Target sequence (a response regulator from Nitrososphaerota): MATANKIRVLIIDDNEDVTEAVSDYIESIGDSCTSVNDGKQGLEVIKKEGHNYDAIILDLAMPDFSGYQVLESLKNQGLIEPNNIIIFTASSILDKDVQELMLIGIKTILPKPLSLEHLDETINRFRH

Starting sequence (a minibinder of 64 residues): SLRRFVFRLIKLRLREIADVLAEMERGGNPREALEEIRRILETFAADLRLVRARMEREERRRRQ

Backbone model:
């Protein structure tokens, strides 16, 4: 609907092909997407501006500063639940890791390869 | 735009397939590679159907 609220998404993934595709898709449906290709920079954006985003998509397997390290820092500061963090990860994630993610407050895990159906479902949760 | 997104989606899928091929060249398991390629192609096909349906819906709305 043309009058629905505009969803603001932050995506944190070191793979520029992923962030470019997701950003272009989200913008093509009338929403907004900011991309960050570095885990440490992504963490700083969440801490400073996380409240500006309706959804934050975070990749776990980034070099140098992983998504797990981002989550550990946010957990230690109580910033998991105030931010709507969606994990985007390889389909081979261990059940143990899924259980730990749910315990710290993660509500949604999206498998790779990226599915537009799942992306749409996730974004639409924040539309009225 | 949807045109730019379609280009980037194709690029992404080709990159993912190239990565599977590189793993096979390093001695990776062929059965696992076939399953991964199947997943990539199935997701790609589903995504393209969704985009095409959306483009057709938007064209009909413009004509009305």
């Amino acid at each position: 609907m043309a009058t629905a609220n505009k969803i603001r998404v932050l995506i944190i993934d070191d793979n520029e092909d992923v962030t470019e595709a997701v950003s272009d898709y989200i913008e093509s449906i009338g929403d907004s997407c900011t991309s960050v290709n570095d885990g440490k920079q992504g963490l700083e954006v969440i801490k400073k501006e996380g409240h500006n985003y309706d959804a934050i998509i975070l990749d776990l397997a980034m070099p140098d500063f992983s998504g797990y390290q981002v989550l550990e820092s946010l957990k230690n500061q109580g910033l998991i639940e105030p931010n709507n963090i969606i994990i985007f990860t390889a389909s081979s994630i261990l059940d143990k890791d899924v259980q730990e993610l749910m315990l710290i407050g993660i509500k949604t895990i999206l498998p790779k390869p990226l599915s537009l159906e799942h992306l749409d479902e996730t974004i639409n949760r924040f539309r009225h | 735009s949807l045109r730019r997104f379609v280009f980037r989606l194709i690029k992404l899928r080709l990159r993912e397939i190239a990565d599977v091929l590189a793993e096979m060249e390093r001695g990776g398991n062929p059965r696992e590679a076939l399953e991964e390629i199947r997943r990539i192609l199935e997701t790609f096909a589903a995504d393209l159907r969704l985009v095409r349906a959306r483009m057709e819906r938007e064209e009909r709305r413009r004509r009305q």

The site spans two target helices and a loop. One helix carries the acidic D17, E20 and D24 alongside V18, A21, Y25, S28 and I29. The loop, P113 to S115, offers a proline ring and exposed backbone, then leads into the other helix at L116, E117 and D120.

The binder's first helix pairs R4, R8, K11 and R15 with the target's acidic row, with F5 and L12 packing nearby. On its second helix, T43 rests on the target loop, D47 and L50 meet target L116, and R54 reaches target S28 and I29.

Every structure and change in binding here comes from prediction, not experiment. Each step edits the baseline, meaning the best design so far.

## Step 1: F5V + F44L

With F5V + F44L, the design is expected to be a stronger binder. F5 lies against target A21, D24, Y25 and L116, whereas the smaller valine keeps only D24 and Y25. Binder L9 now reaches target L116, D47 meets target S115, and L50 meets target Y25. Removing the ring may let the helices settle better, although F44L, which has no lasting target contact, could contribute indirectly. Both edits enter the baseline.

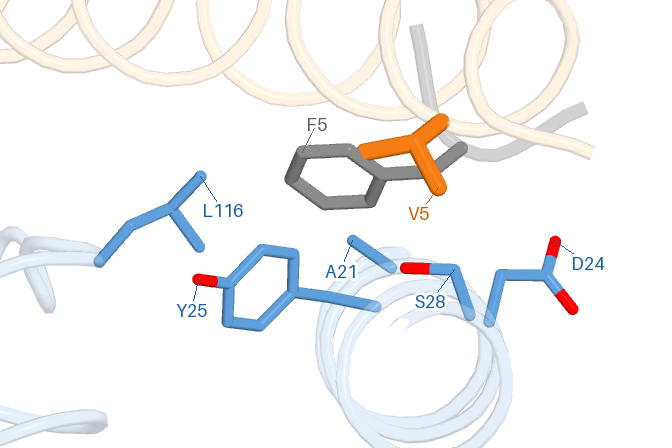
F5V, with the old side chain in gray, the new one in orange, and target A21, D24, Y25, S28 and L116 in blue. Only one of the repeated predictions is pictured each time, with dashes for its possible hydrogen bonds; the text goes by what most predictions agree on, which may be fewer bonds.

## Step 2: A53G + R54L

A53G + R54L is expected to bind about as well as the baseline, which stays unchanged. Position 53 makes no steady contact. In the baseline, R54 hydrogen-bonds to target Y25, touches I29 and forms a salt bridge with D120, while leucine only grazes Y25 and I29. The arginine's polar links may be worth little, as is common where water competes for them.

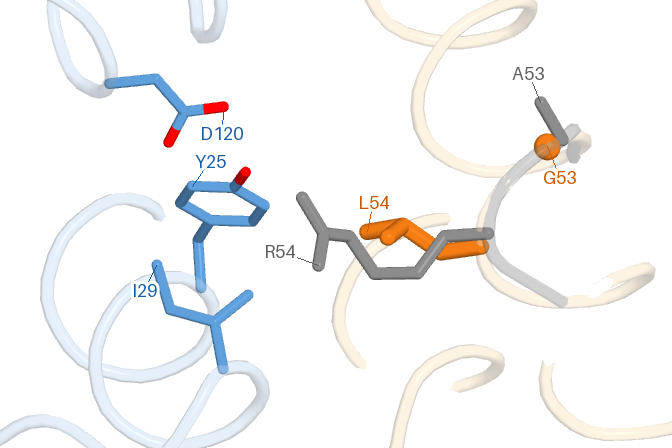
R54L and A53G, with target Y25, I29 and D120.

## Step 3: V5W + R13V + D47M

V5W + R13V + D47M is expected to be a much weaker binder and is dropped. No reliable bound arrangement emerges, so only the old contacts offer clues. R13 and D47 hydrogen-bond to the target backbone at L114 and L116, respectively, and their nonpolar replacements are poorly suited to that role. Tryptophan may also crowd the space beside target D24 and Y25.

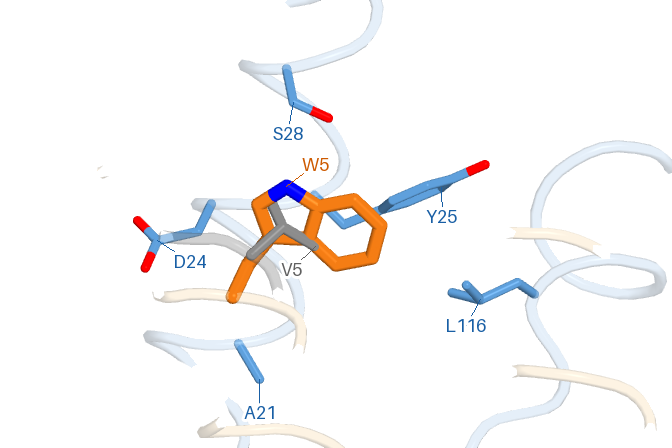
V5W, with target A21, D24, Y25 and L116.

## Step 4: V5Y + R15E + D47S

A much weaker binder is also expected from V5Y + R15E + D47S, so the baseline holds. Again, the binder cannot be placed with confidence. Tyrosine restores bulk at position 5, glutamate puts a like charge where R15 pairs with target D17, and serine may be too short to reach the backbone of target L116. Any of these could contribute.

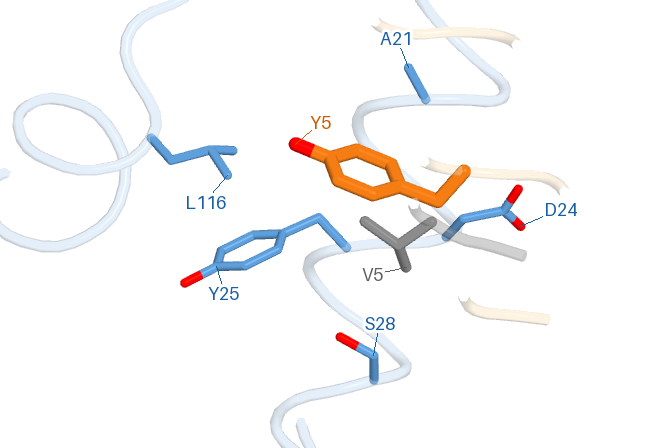
V5Y, with target A21, D24, Y25 and L116.

## Step 5: D47N + L50Y

The design carrying D47N + L50Y is expected to be a weaker binder and is set aside. N47 hydrogen-bonds to the backbone of target L114 as well as L116. Y50 keeps the leucine's contact with target L116 and trades Y25 for E117 and D120, hydrogen-bonding to the latter. However, binder positions 43 and 47 both leave target S115, and R54 loses its links to target Y25 and D120. New hydrogen bonds do not guarantee a net gain.

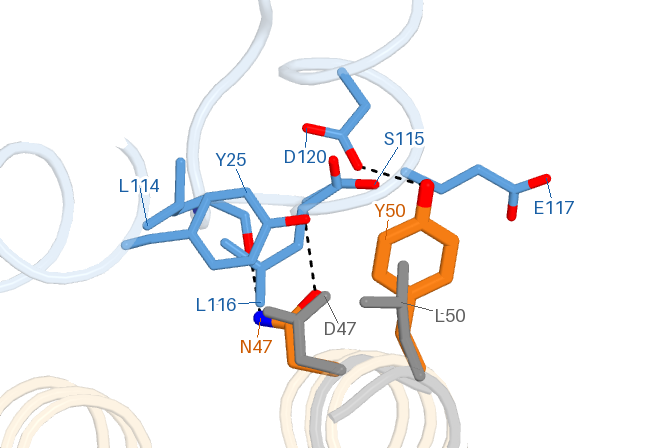
L50Y and D47N, with target Y25, L114, S115, L116, E117 and D120.

## Step 6: R13H + L50Y

R13H + L50Y is expected to be a stronger binder and becomes the baseline. Y50 again lies across target L116, E117 and D120, hydrogen-bonding to D120. H13 exchanges the arginine's bond to the backbone of target L114 for packing against P113, a good partner for a flat ring. Binder L12 gains target L114, while R54 loses its bond to target Y25. Since step 5 shares L50Y, the difference lies in adding H13, keeping D47, or both.

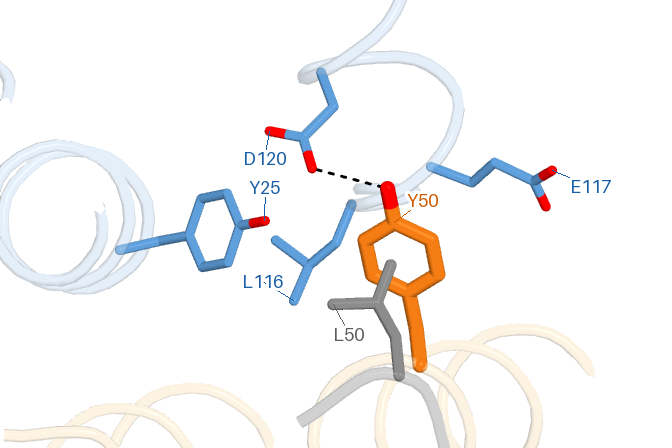
L50Y, with target Y25, L116, E117 and D120.

## Step 7: L12N + R39Y + R54F

After L12N + R39Y + R54F, the design is expected to be a much weaker binder, and no edit is kept. L12 covers target D17, V18 and L114, but asparagine retains only D17. Y39 gains packing against target P113, and F54 keeps target I29 without the salt bridge to D120. Losing the nonpolar cover over V18 and L114 is a plausible cause, though the two new rings may share the blame.

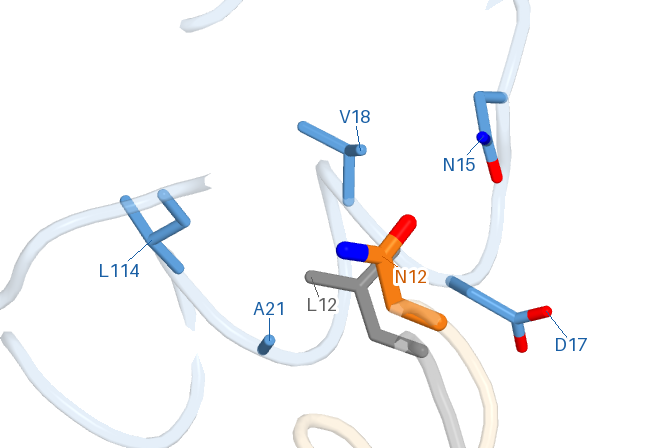
L12N, with target D17, V18, A21 and L114.

## Step 8: Y50W + R54V

Y50W + R54V leaves predicted binding about the same and is not adopted. Tryptophan keeps the tyrosine's packing partners and adds target Y25, moving its hydrogen bond there from D120. V54 loses the salt bridge to target D120 and only brushes Y25 and I29. Either both positions are tolerant, or a gain at one offsets a loss at the other.

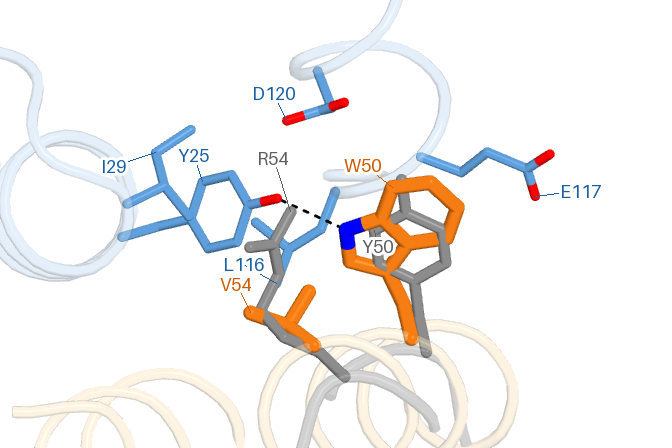
Y50W and R54V, with target Y25, I29, L116, E117 and D120.

## Step 9: L12K + V51A

L12K + V51A is expected to be a much weaker binder and is discarded. K12 still touches target D17 and V18, but swaps L114 for A21 and forms no salt bridge. A51 gains target Y25, while R54 loses its pairing with target D120. As in step 7, a polar residue at position 12 accompanies a large loss, suggesting that this spot needs a nonpolar side chain despite the acid next door.

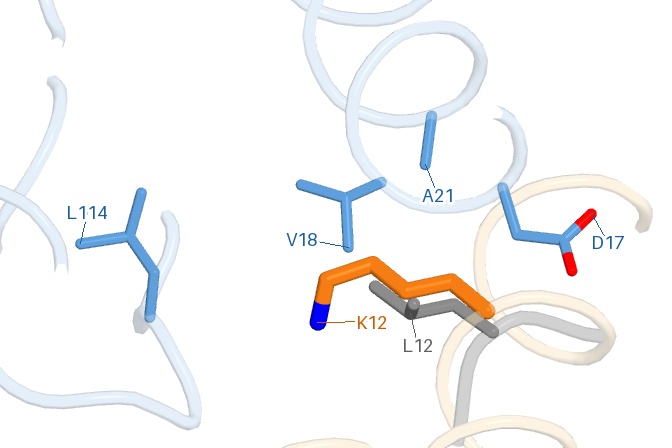
L12K, with target D17, V18, A21 and L114.

## Step 10: E16Q + T43A

An equally good binder, roughly, is expected from E16Q + T43A, so the baseline stands. Position 16 only skims target P113 with either side chain. Alanine keeps the threonine's contact with target P113 and gives up S115, which suggests that this particular contact matters little.

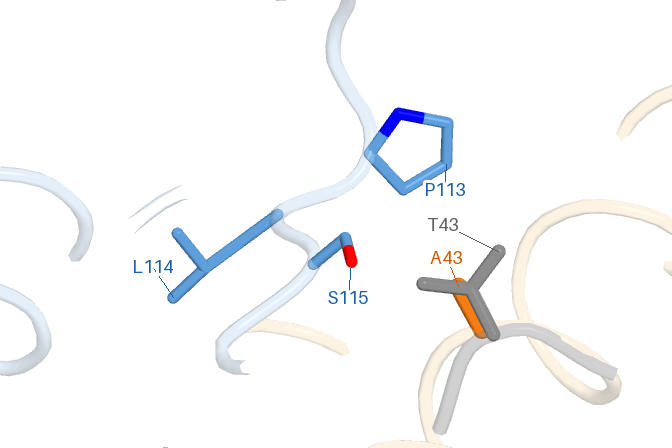
T43A, with target P113, L114 and S115.

## Step 11: L9F + R39E

With L9F + R39E, a weaker binder is expected, and neither edit is retained. L9 touches only target L116, while phenylalanine also reaches A21 and L114. Position 39 remains at the fringe of target S91 and P113. Binder H13 and R54 gain hydrogen bonds to the target backbone, and R54 loses target D120. These contacts do not clearly explain the decline; crowding by the ring or the charge reversal could be responsible.

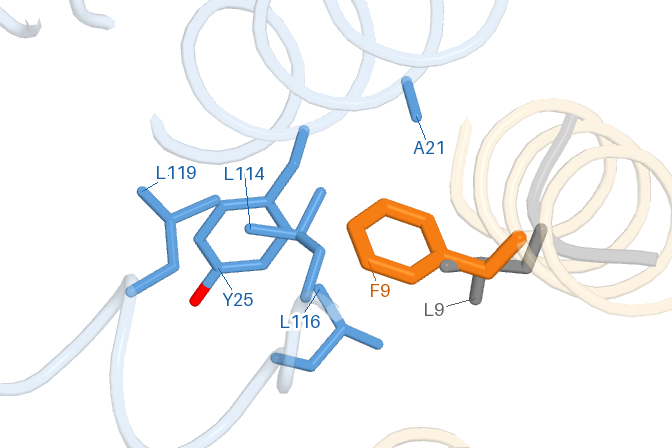
L9F, with target A21, Y25, L114, L116 and L119.

## Step 12: E25M + R39L + R54L

E25M + R39L + R54L is expected to be a stronger binder, and all three edits join the baseline. L39 sits against target P113, which the arginine only grazes. L54 rests on target Y25, giving up I29 and the salt bridge to D120. Binder position 25 has no steady contact before or after. Matching leucines to the target's rings plausibly helps. R54L brings no gain in step 2, which hints at a role for R39L, but the baselines and accompanying edits differ.

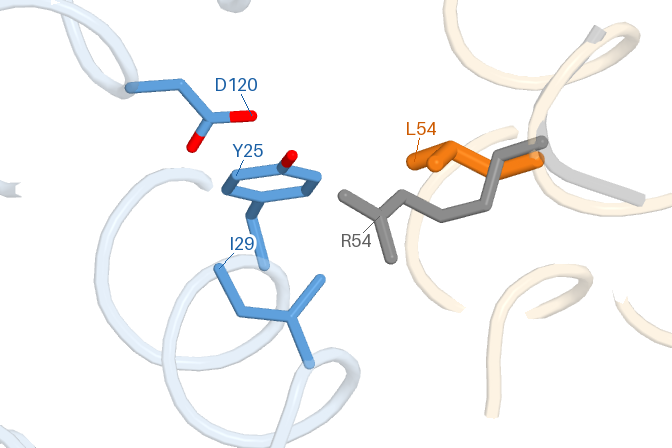
R54L, with target Y25, I29 and D120.

## Step 13: R26A + E58R

R26A + E58R is expected to be a comparable binder and is not carried forward. Position 26 stays out of the interface. R58 adds a hydrogen bond to the backbone of target S28, where glutamate has no lasting contact. Restraining a flexible side chain at the rim may cost about as much as the bond returns.

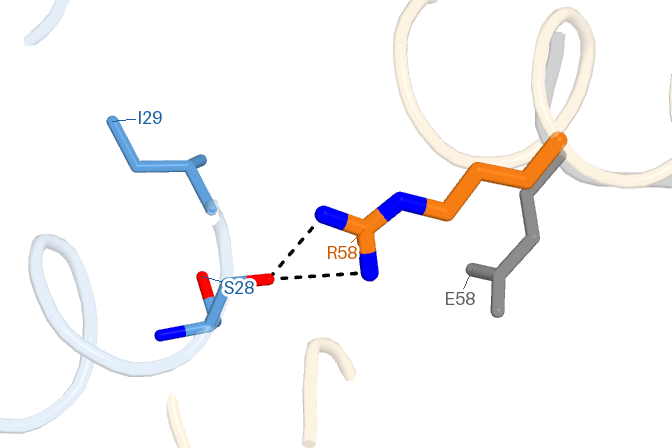
E58R, with target S28 and I29.

## Step 14: I10V + N29D + A53G

Little change in binding is expected from I10V + N29D + A53G, and the baseline remains. None of these binder positions, in the helices or their connecting loop, holds a target contact before or after, which fits the neutral result.

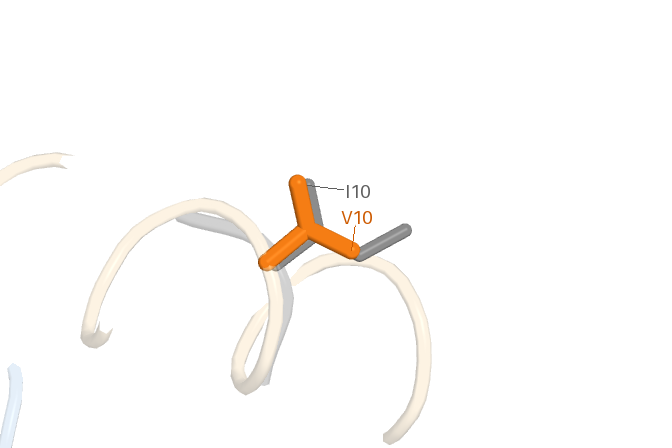
I10V, with no target residue near enough to be drawn.

## Step 15: R4Q + D47N + Y50R

R4Q + D47N + Y50R is expected to bind much like the baseline and does not replace it. Q4 loses the salt bridge to target D24. N47 again bonds to the backbone of target L114 and L116 while leaving S115. R50 preserves the tyrosine's packing and turns its hydrogen bond with target D120 into a salt bridge, which may compensate for losses elsewhere.

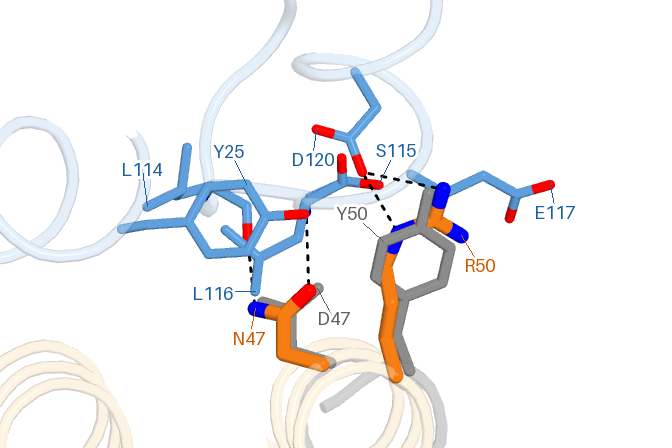
Y50R and D47N, with target L114, S115, L116, E117 and D120.

## Step 16: E16W + L39M

The E16W + L39M design is expected to be a weaker binder and is left behind. Where E16 only skims target P113, tryptophan presses against V18, K112 and P113. Methionine, however, loses the leucine's close fit on P113. That loss may outweigh the added surface, or the large ring may fit awkwardly beside the loop.

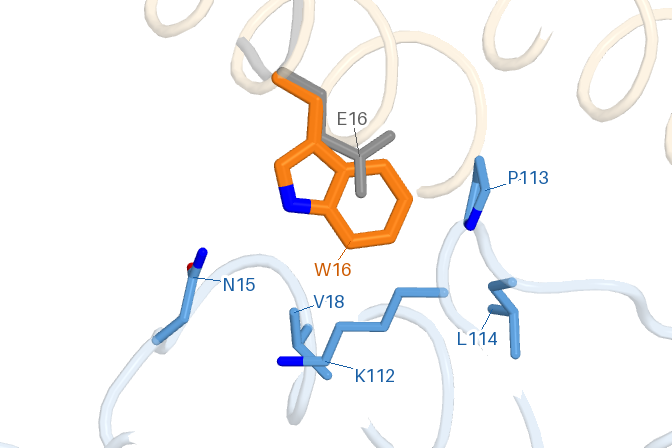
E16W, with target V18, K112, P113 and L114.

## Step 17: R8V + D47A

R8V + D47A is expected to be a much weaker binder, so both edits are dropped. Valine still touches target E20 and A21 but cannot form the arginine's salt bridges to E20 and D24. Alanine touches target L116 without bonding to its backbone, and binder K11 switches from target D17 to E20. Each binder helix seems to lose a polar anchor, though their shares of the loss cannot be separated.

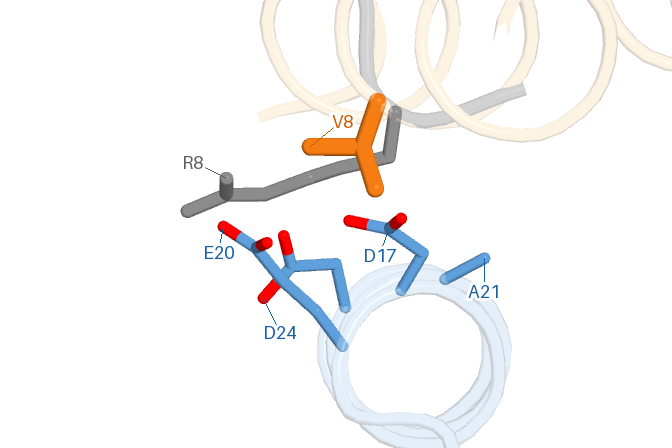
R8V, with target D17, E20, A21 and D24.

## Step 18: R15G + R31I + E56R

Expected binding is about level after R15G + R31I + E56R, and the baseline is kept. Glycine removes the salt bridge to target D17, while positions 31 and 56 remain off the interface. Binder K11 also pairs with D17, which may make R15 dispensable.

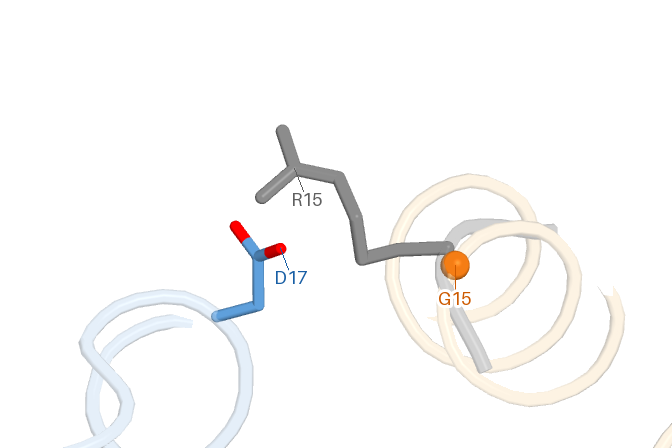
R15G, with target D17.

## Step 19: R38I + I40V

R38I + I40V is expected to be a similar binder and is not taken up. Position 38 has no steady target contact, and valine meets target P113 as isoleucine does. The smaller nonpolar side chain appears sufficient.

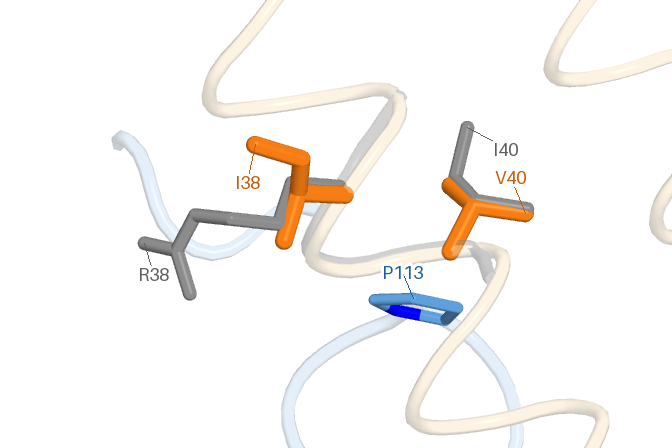
I40V and R38I, with target P113.

## What the target wants

The best design is the baseline from step 12, carrying F5V + R13H + E25M + R39L + F44L + L50Y + R54L. It is expected to be a much stronger binder than the start, and its interface is modelled with confidence.

Final sequence: SLRRVVFRLIKLHLREIADVLAEMMRGGNPREALEEIRLILETLAADLRYVRALMEREERRRRQ

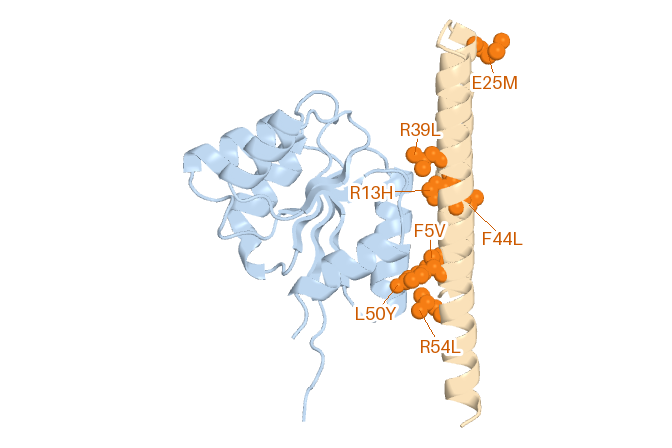
The final complex, with the target in pale blue, the binder in pale orange and side chains that differ from the start as orange spheres.

On the binder's first helix, the predictions favor positive charges facing target D17, E20 and D24, especially R8, supported by K11; R4 and R15 appear more replaceable. Among these charges they favor modest nonpolar side chains: V5 against target Y25, L9 against target L116, and L12 over target V18 and L114.

Around target P113, they favor close packing from binder H13, L39, I40 and T43, with smaller residues tolerated at 40 and 43. Binder position 47 appears to need a hydrogen bond to the backbone of target L116, with aspartate the best-supported choice. Position 50 suits a large side chain that can both pack and make a polar contact, such as tyrosine reaching target D120, and leucine suffices at 54.

The predictions disfavor designs with large rings at binder positions 5, 9 or 16, polar residues at 12, valine at 8, or alanine, serine or methionine at 47. Because every step combines edits, these preferences are inferences from the overall pattern.